Near the end of the target's chain, a phenylalanine sits on a loop, offering its aromatic ring to a partner. The target is an Asp23/Gls24 family envelope stress response protein from Actinomycetota, and our binder is a 64-residue minibinder.

Target sequence: MSEQIEIDGTTLSPAVLEKIVSVAATGIDGVSALGGAGIAGLVQKAGRHEIDVALDESGGIVVTIHIQVTYGRPIRDIAADVRCAVSDAITGQVGRPVSAVDIFVDAISFDE

Starting binder: SYEEGEPQLVIQKFKDVSKEEFLRYYRLLREYLAKNGVPAVIPVEKDGNYYIIYVMKNLRFPNQ

Co-folded model of the target and the binder:
Amino acid sequence: MSEQIEIDGTTLSPAVLEKIVSVAATGIDGVSALGGAGIAGLVQKAGRHEIDVALDESGGIVVTIHIQVTYGRPIRDIAADVRCAVSDAITGQVGRPVSAVDIFVDAISFDE
Amino acid sequence: SYEEGEPQLVIQKFKDVSKEEFLRYYRLLREYLAKNGVPAVIPVEKDGNYYIIYVMKNLRFPNQ
Repeated sequence: MSEQIEIDGTTLSPAVLEKIVSVAATGIDGVSALGGAGIAGLVQKAGRHEIDVALDESGGIVVTIHIQVTYGRPIRDIAADVRCAVSDAITGQVGRPVSAVDIFVDAISFDE
Repeated sequence: SYEEGEPQLVIQKFKDVSKEEFLRYYRLLREYLAKNGVPAVIPVEKDGNYYIIYVMKNLRFPNQ
């Protein structure tokens, strides 16, 4: 991810956008970590792309996030909570609408 | 509401567990994943390691 997002003449770095998303997502009950084990035969790259923040054609923000979930709660409920938290954080801190949140569940943990 | 996206293969390794412990986790995960729309969960033992393998579709939430 190398795109920059400009808000009121201020350019937000991808690292700042990813941090906003990371803090929002990891605060949700049922999210145990970002990322996961990956797919067999694929090498996870240094710098991990657990979070991608991009603009769509209308200028709205599209977030892609990879999470690990804690066994127990319905995955759809955890994902819905993550979507709400990420959308609220982006809208409140970046001031752009969020067009979509795409959530990948990469592992299920028992550590809680 | 949400949309289901493209299927992805998930391979999850269980570290430092006995076979008995692994089978217990597998039964729990099989039931949980079935309730979450993932009906096929495959247990694997390879080279002294334990894994589960399943197909998960991403959850896509359009905000419009």

That ring is the target's Phe110. The binder's helix lies against it, while the binder's fourth strand pairs with the target's strand at Val101 and Ile103. Every structure and binding change we discuss is computed by a model, not measured. Each variant mutates the parent, our best binder so far.

## Glutamine at 29

We begin with p.Leu29Gln, which is expected to reduce affinity sharply. The helix leucine rests against the target's Ile108 and Phe110; with glutamine, the model finds no reliable binding arrangement. A polar amide probably suits this greasy patch poorly.

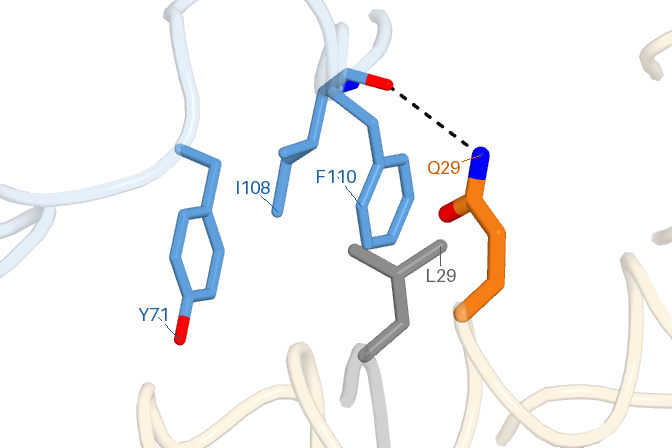
p.Leu29Gln near target Tyr71, Ile108 and Phe110, with the old side chain gray, the new one orange and target residues blue. The close-ups each come from a single predicted structure, whose polar contacts are dashed; the text follows the consensus of the predictions, so the two can differ.

## Valine at 28

Next door, p.Leu28Val scores below the parent. Valine still meets the target's Tyr71 and Phe110, but binder Tyr32 stops packing against target Arg73. A shorter, beta-branched residue may seat the helix less well.

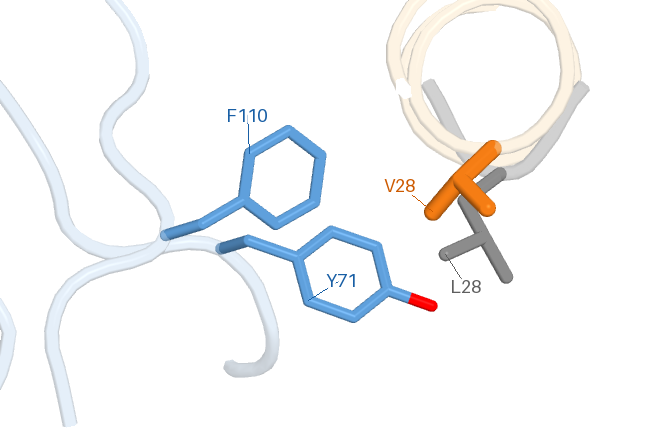
p.Leu28Val beside target Tyr71 and Phe110.

## Asparagine at 61

With p.Phe61Asn, predicted affinity decreases. In the fourth strand, phenylalanine covers the target's Ala79, Ala80, Arg83 and Ile103 and makes a backbone hydrogen bond with Val101. Asparagine only grazes Arg83, and the binder shifts, suggesting that the large ring anchors this end.

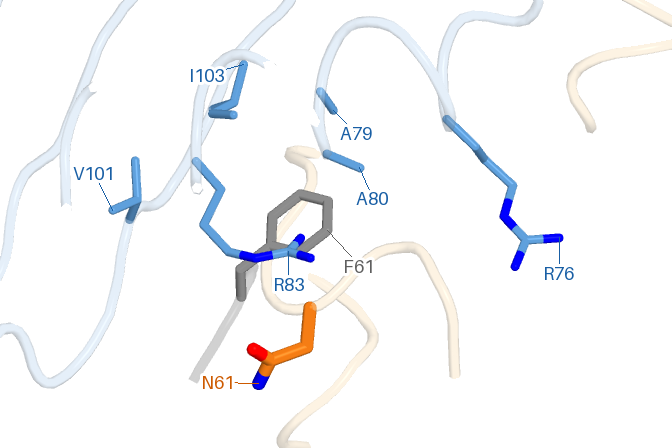
p.Phe61Asn with target Ala79, Ala80, Arg83, Val101 and Ile103.

## Glutamate at 29

p.Leu29Glu underperforms badly in silico. As with glutamine, leucine's contacts with target Ile108 and Phe110 give way to an uncertain pose. Since neutral and charged replacements fare alike, lost hydrophobic packing is the likely common cause.

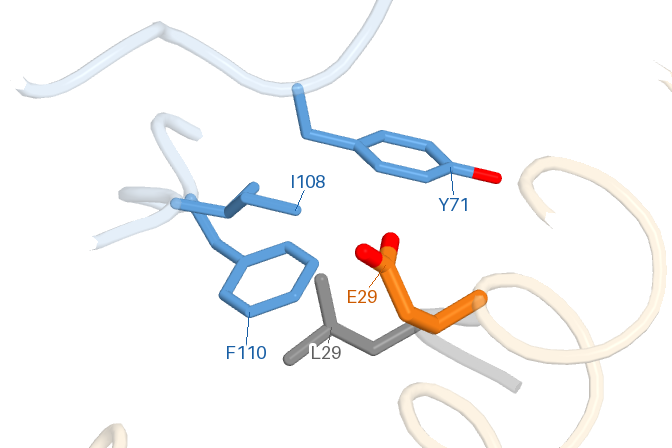
p.Leu29Glu near target Tyr71, Ile108 and Phe110.

## Tryptophan at 28

p.Leu28Trp scores far below the parent. Leucine fits against the target's Tyr71 and Phe110, whereas tryptophan yields no dependable placement, perhaps through crowding. Taken with valine, this suggests a space suited to leucine's size and shape.

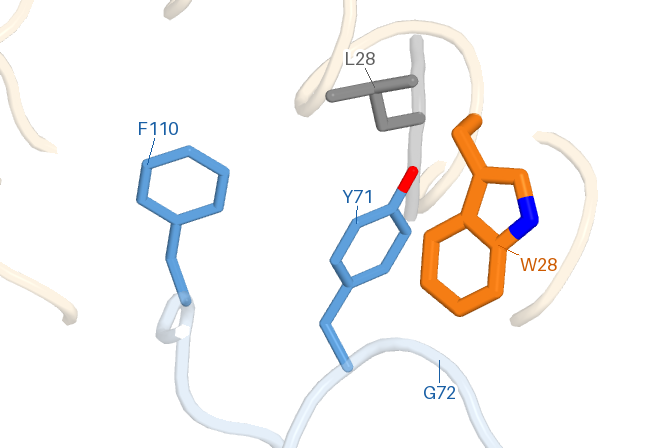
p.Leu28Trp near target Tyr71, Gly72 and Phe110.

## Methionine at 36

p.Asn36Met is expected to reduce affinity. This helix asparagine touches target Ile75 and hydrogen-bonds to its backbone. Methionine packs against Pro74 and Ile75 but cannot supply that bond. Contacts come and go elsewhere, though the missing bond is a plausible cost.

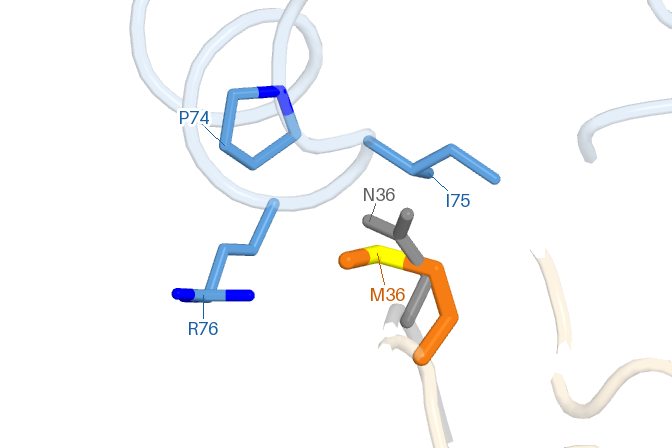
p.Asn36Met beside target Pro74, Ile75 and Arg76.

## Isoleucine at 64

At the binder's tip, p.Gln64Ile leaves predicted affinity essentially unchanged. Glutamine brushes the target's Val98 and Ser99, while isoleucine settles against Arg83, Val98, Ala100 and Val101. Extra contact need not bring a gain, and we keep the parent.

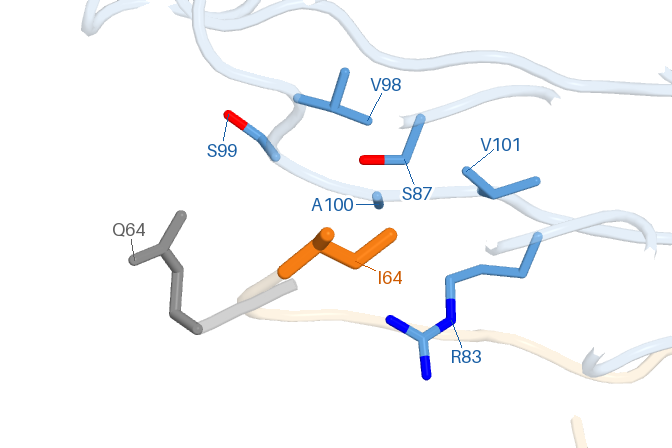
p.Gln64Ile with target Arg83, Val98, Ser99, Ala100 and Val101.

## Arginine at 58

p.Asn58Arg scores level with the parent and is set aside. This loop residue keeps its contact with target Phe104 and adds a salt bridge to Asp102. Meanwhile, binder Leu33 and Leu59 lose packing against target Ile108 and Ala79, respectively, which may offset the benefit.

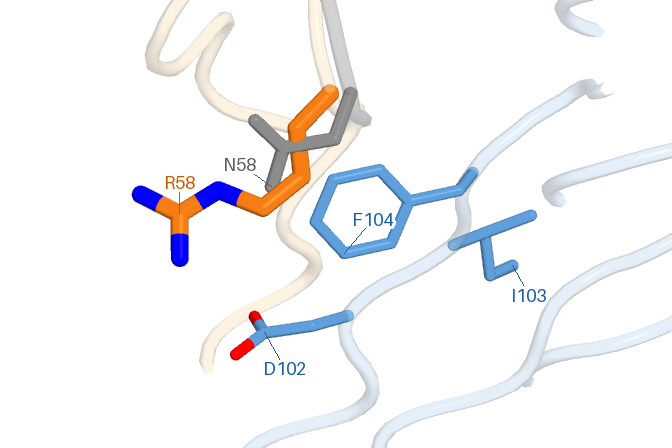
p.Asn58Arg beside target Asp102, Ile103 and Phe104.

## Valine at 11

p.Ile11Val makes little difference in silico, so the parent stays. Both side chains, on the first strand, merely skim the target around Gly38 and Ile39, so trimming a carbon presumably costs little.

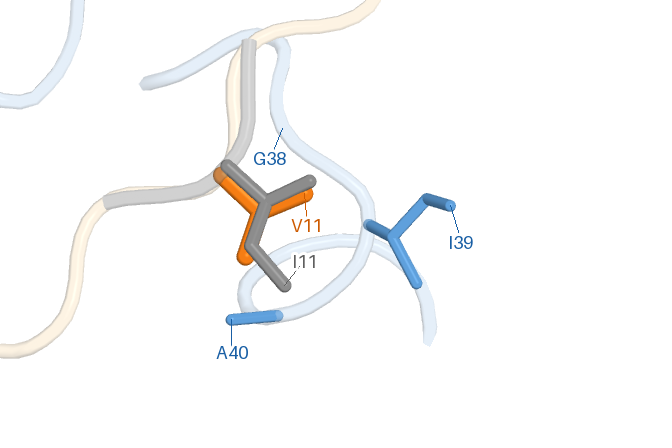
p.Ile11Val near target Gly38, Ile39 and Ala40.

## Glycine at 7

p.Pro7Gly is expected to enhance affinity and becomes the new parent. Neither residue in this loop stays in touch with the target, so direct contacts offer no explanation. Glycine's flexibility might help the adjoining strand settle.

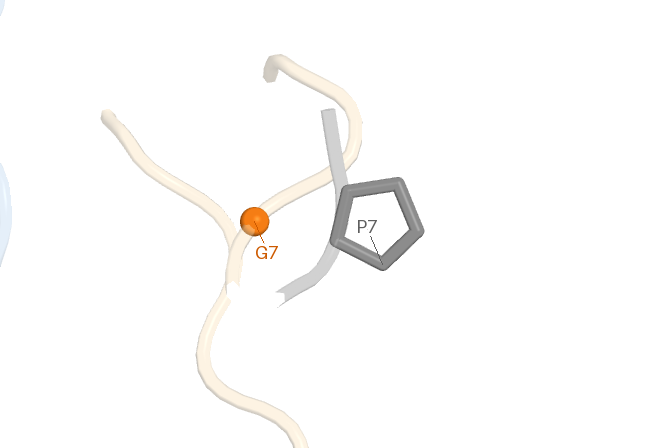
p.Pro7Gly, with no target residue close enough to be drawn.

## Tyrosine at 12

Predicted affinity decreases steeply with p.Gln12Tyr. On the first strand, glutamine packs against target Ala107 and hydrogen-bonds to the Ile108 backbone. Tyrosine retains a bond there but loses the packing, and binder Gln8 and Leu28 let go of target Phe104 and Phe110, respectively. The ring may be too bulky.

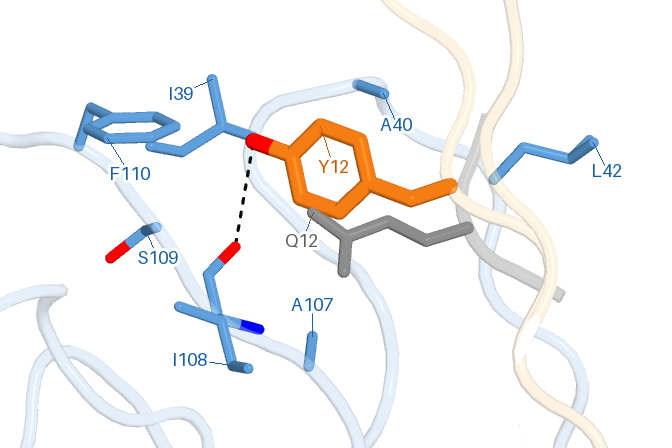
p.Gln12Tyr with target Ala107, Ile108, Ser109 and Phe110.

## Lysine at 63

p.Asn63Lys outperforms the parent in silico and is carried forward alongside Gly7. This loop position keeps its backbone hydrogen bond with target Ser99, and lysine now packs against that serine too. Binder Val10 also gains contact with target Asp106. Closer packing may explain the gain; no salt bridge appears.

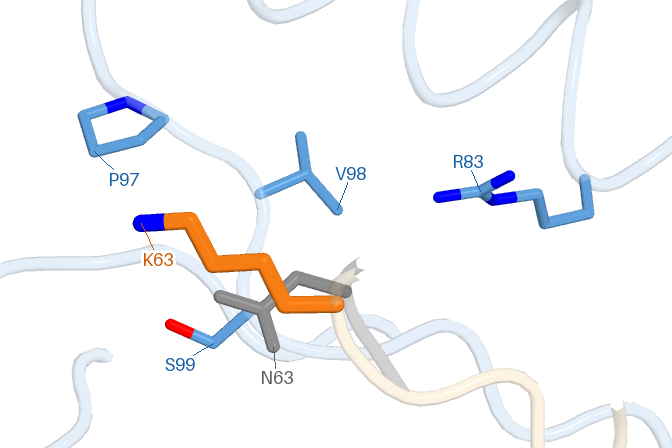
p.Asn63Lys near target Arg83, Pro97, Val98 and Ser99.

## Leucine at 62

p.Pro62Leu scores about the same as the parent and is not kept. At the end of the fourth strand, either residue only brushes target Ser99 and Ala100. Binder Val10 loses its contact with target Asp106, apparently at little cost.

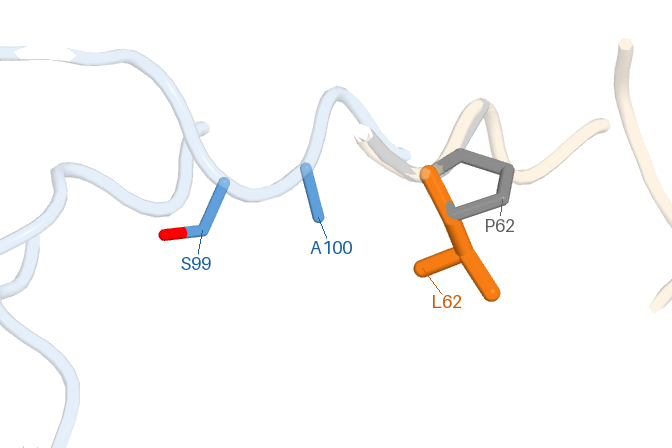
p.Pro62Leu beside target Ser99 and Ala100.

## Leucine at 54

p.Tyr54Leu underperforms in silico. From the third strand, tyrosine lightly touches target Ala107 and Ile108, and leucine makes no lasting contact. So faint a contact hardly explains the loss; the ring may also support the binder's fold.

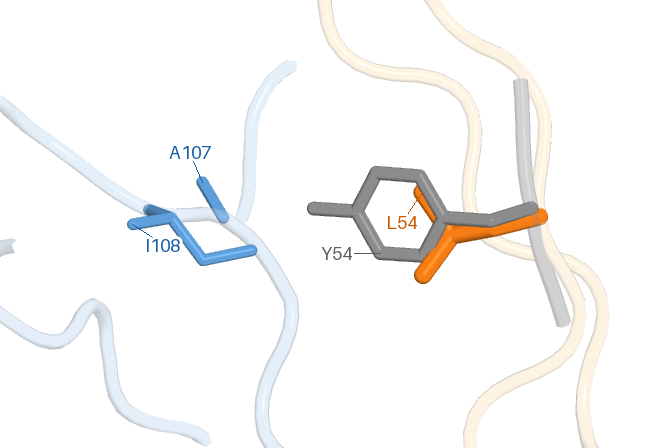
p.Tyr54Leu near target Ala107 and Ile108.

## Aspartate at 60

p.Arg60Asp is expected to reduce affinity greatly. The fourth-strand arginine forms a salt bridge with target Asp102, and aspartate puts a negative charge there instead. Repulsion probably drives the accompanying shift in pose, in which binder Asn58 also loses its hydrogen bond to that target aspartate.

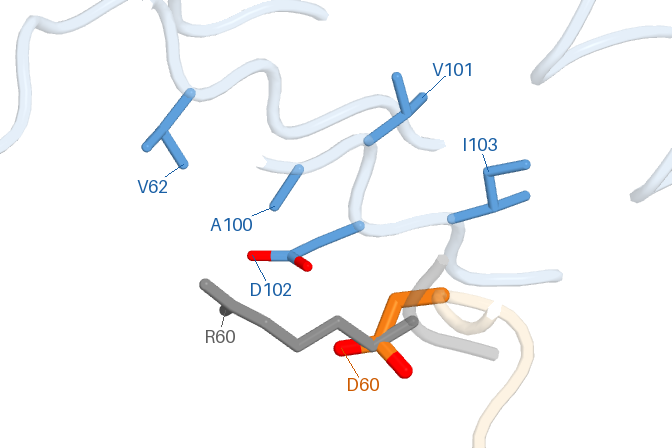
p.Arg60Asp with target Ala100, Val101, Asp102 and Ile103.

## Leucine at 14

For p.Phe14Leu, predicted affinity decreases. The first-strand phenylalanine lies against target Phe110, a contact leucine does not sustain. Binder Gln12 gains packing against target Ile108, but this apparently cannot replace the ring-to-ring contact.

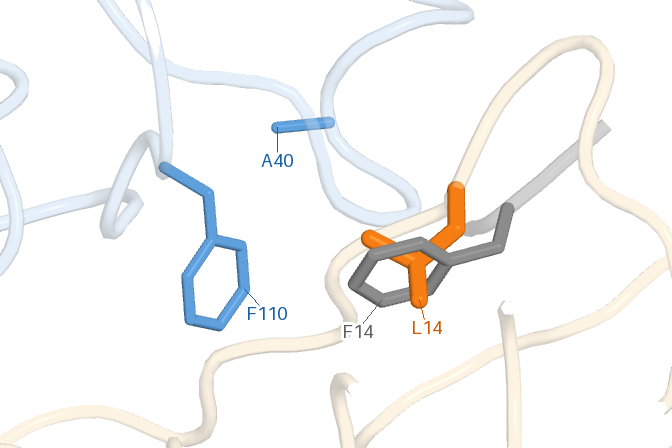
p.Phe14Leu near target Ala40 and Phe110.

## Tryptophan at 25

p.Tyr25Trp scores below the parent. Both helix residues pack against target Phe110, while binder Val10 loses contact with target Asp106. That loss also accompanies the neutral change at 62, so the contacts leave this result unexplained.

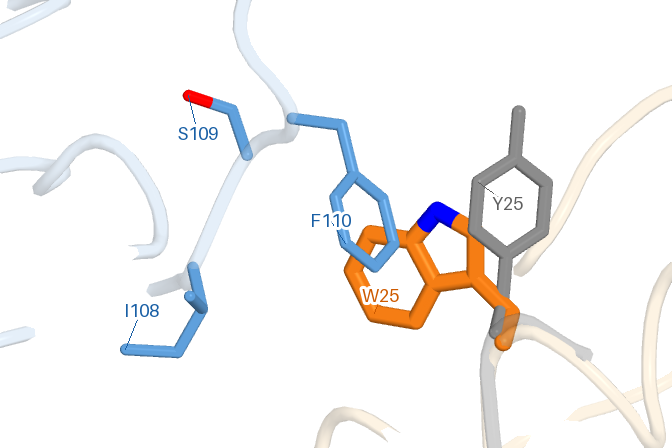
p.Tyr25Trp beside target Ile108, Ser109 and Phe110.

## What the target asks for

The best design carries p.Pro7Gly and p.Asn63Lys and scores far above the start, with a confidently predicted interface.

Final binder: SYEEGEGQLVIQKFKDVSKEEFLRYYRLLREYLAKNGVPAVIPVEKDGNYYIIYVMKNLRFPKQ

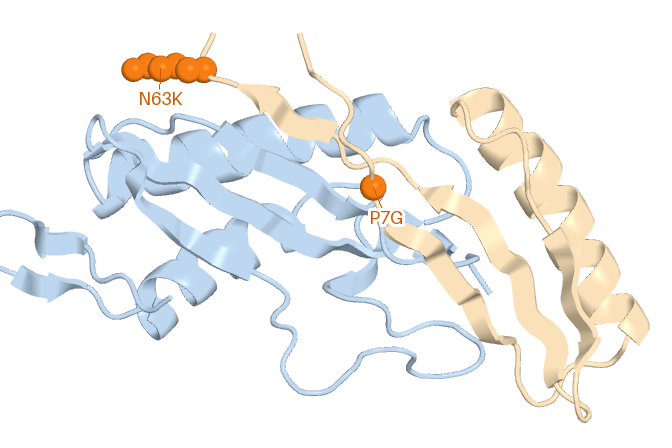
The final complex, with the target pale blue, the binder pale orange and the side chains at mutated positions 7 and 63 as orange spheres.

The predictions favor a close hydrophobic fit around the target's Tyr71, Ile108 and Phe110, supplied by binder Leu28, Leu29, Phe14 and Tyr25. Binder Tyr32, never mutated here, extends that surface toward target Ile75. Binder Gln12 and Asn36 offer modestly sized polar groups to the target's backbone.

Along the paired strands, the predictions favor a large hydrophobic ring at binder position 61 and a positive charge at 60, facing target Asp102. They also prefer glycine at 7, tyrosine at 54 and lysine at 63, while tolerating the changes tried at 11, 58, 62 and 64.

They argue most strongly against polar residues at binder position 29, bulky rings at 12 or 28, and a negative charge at 60.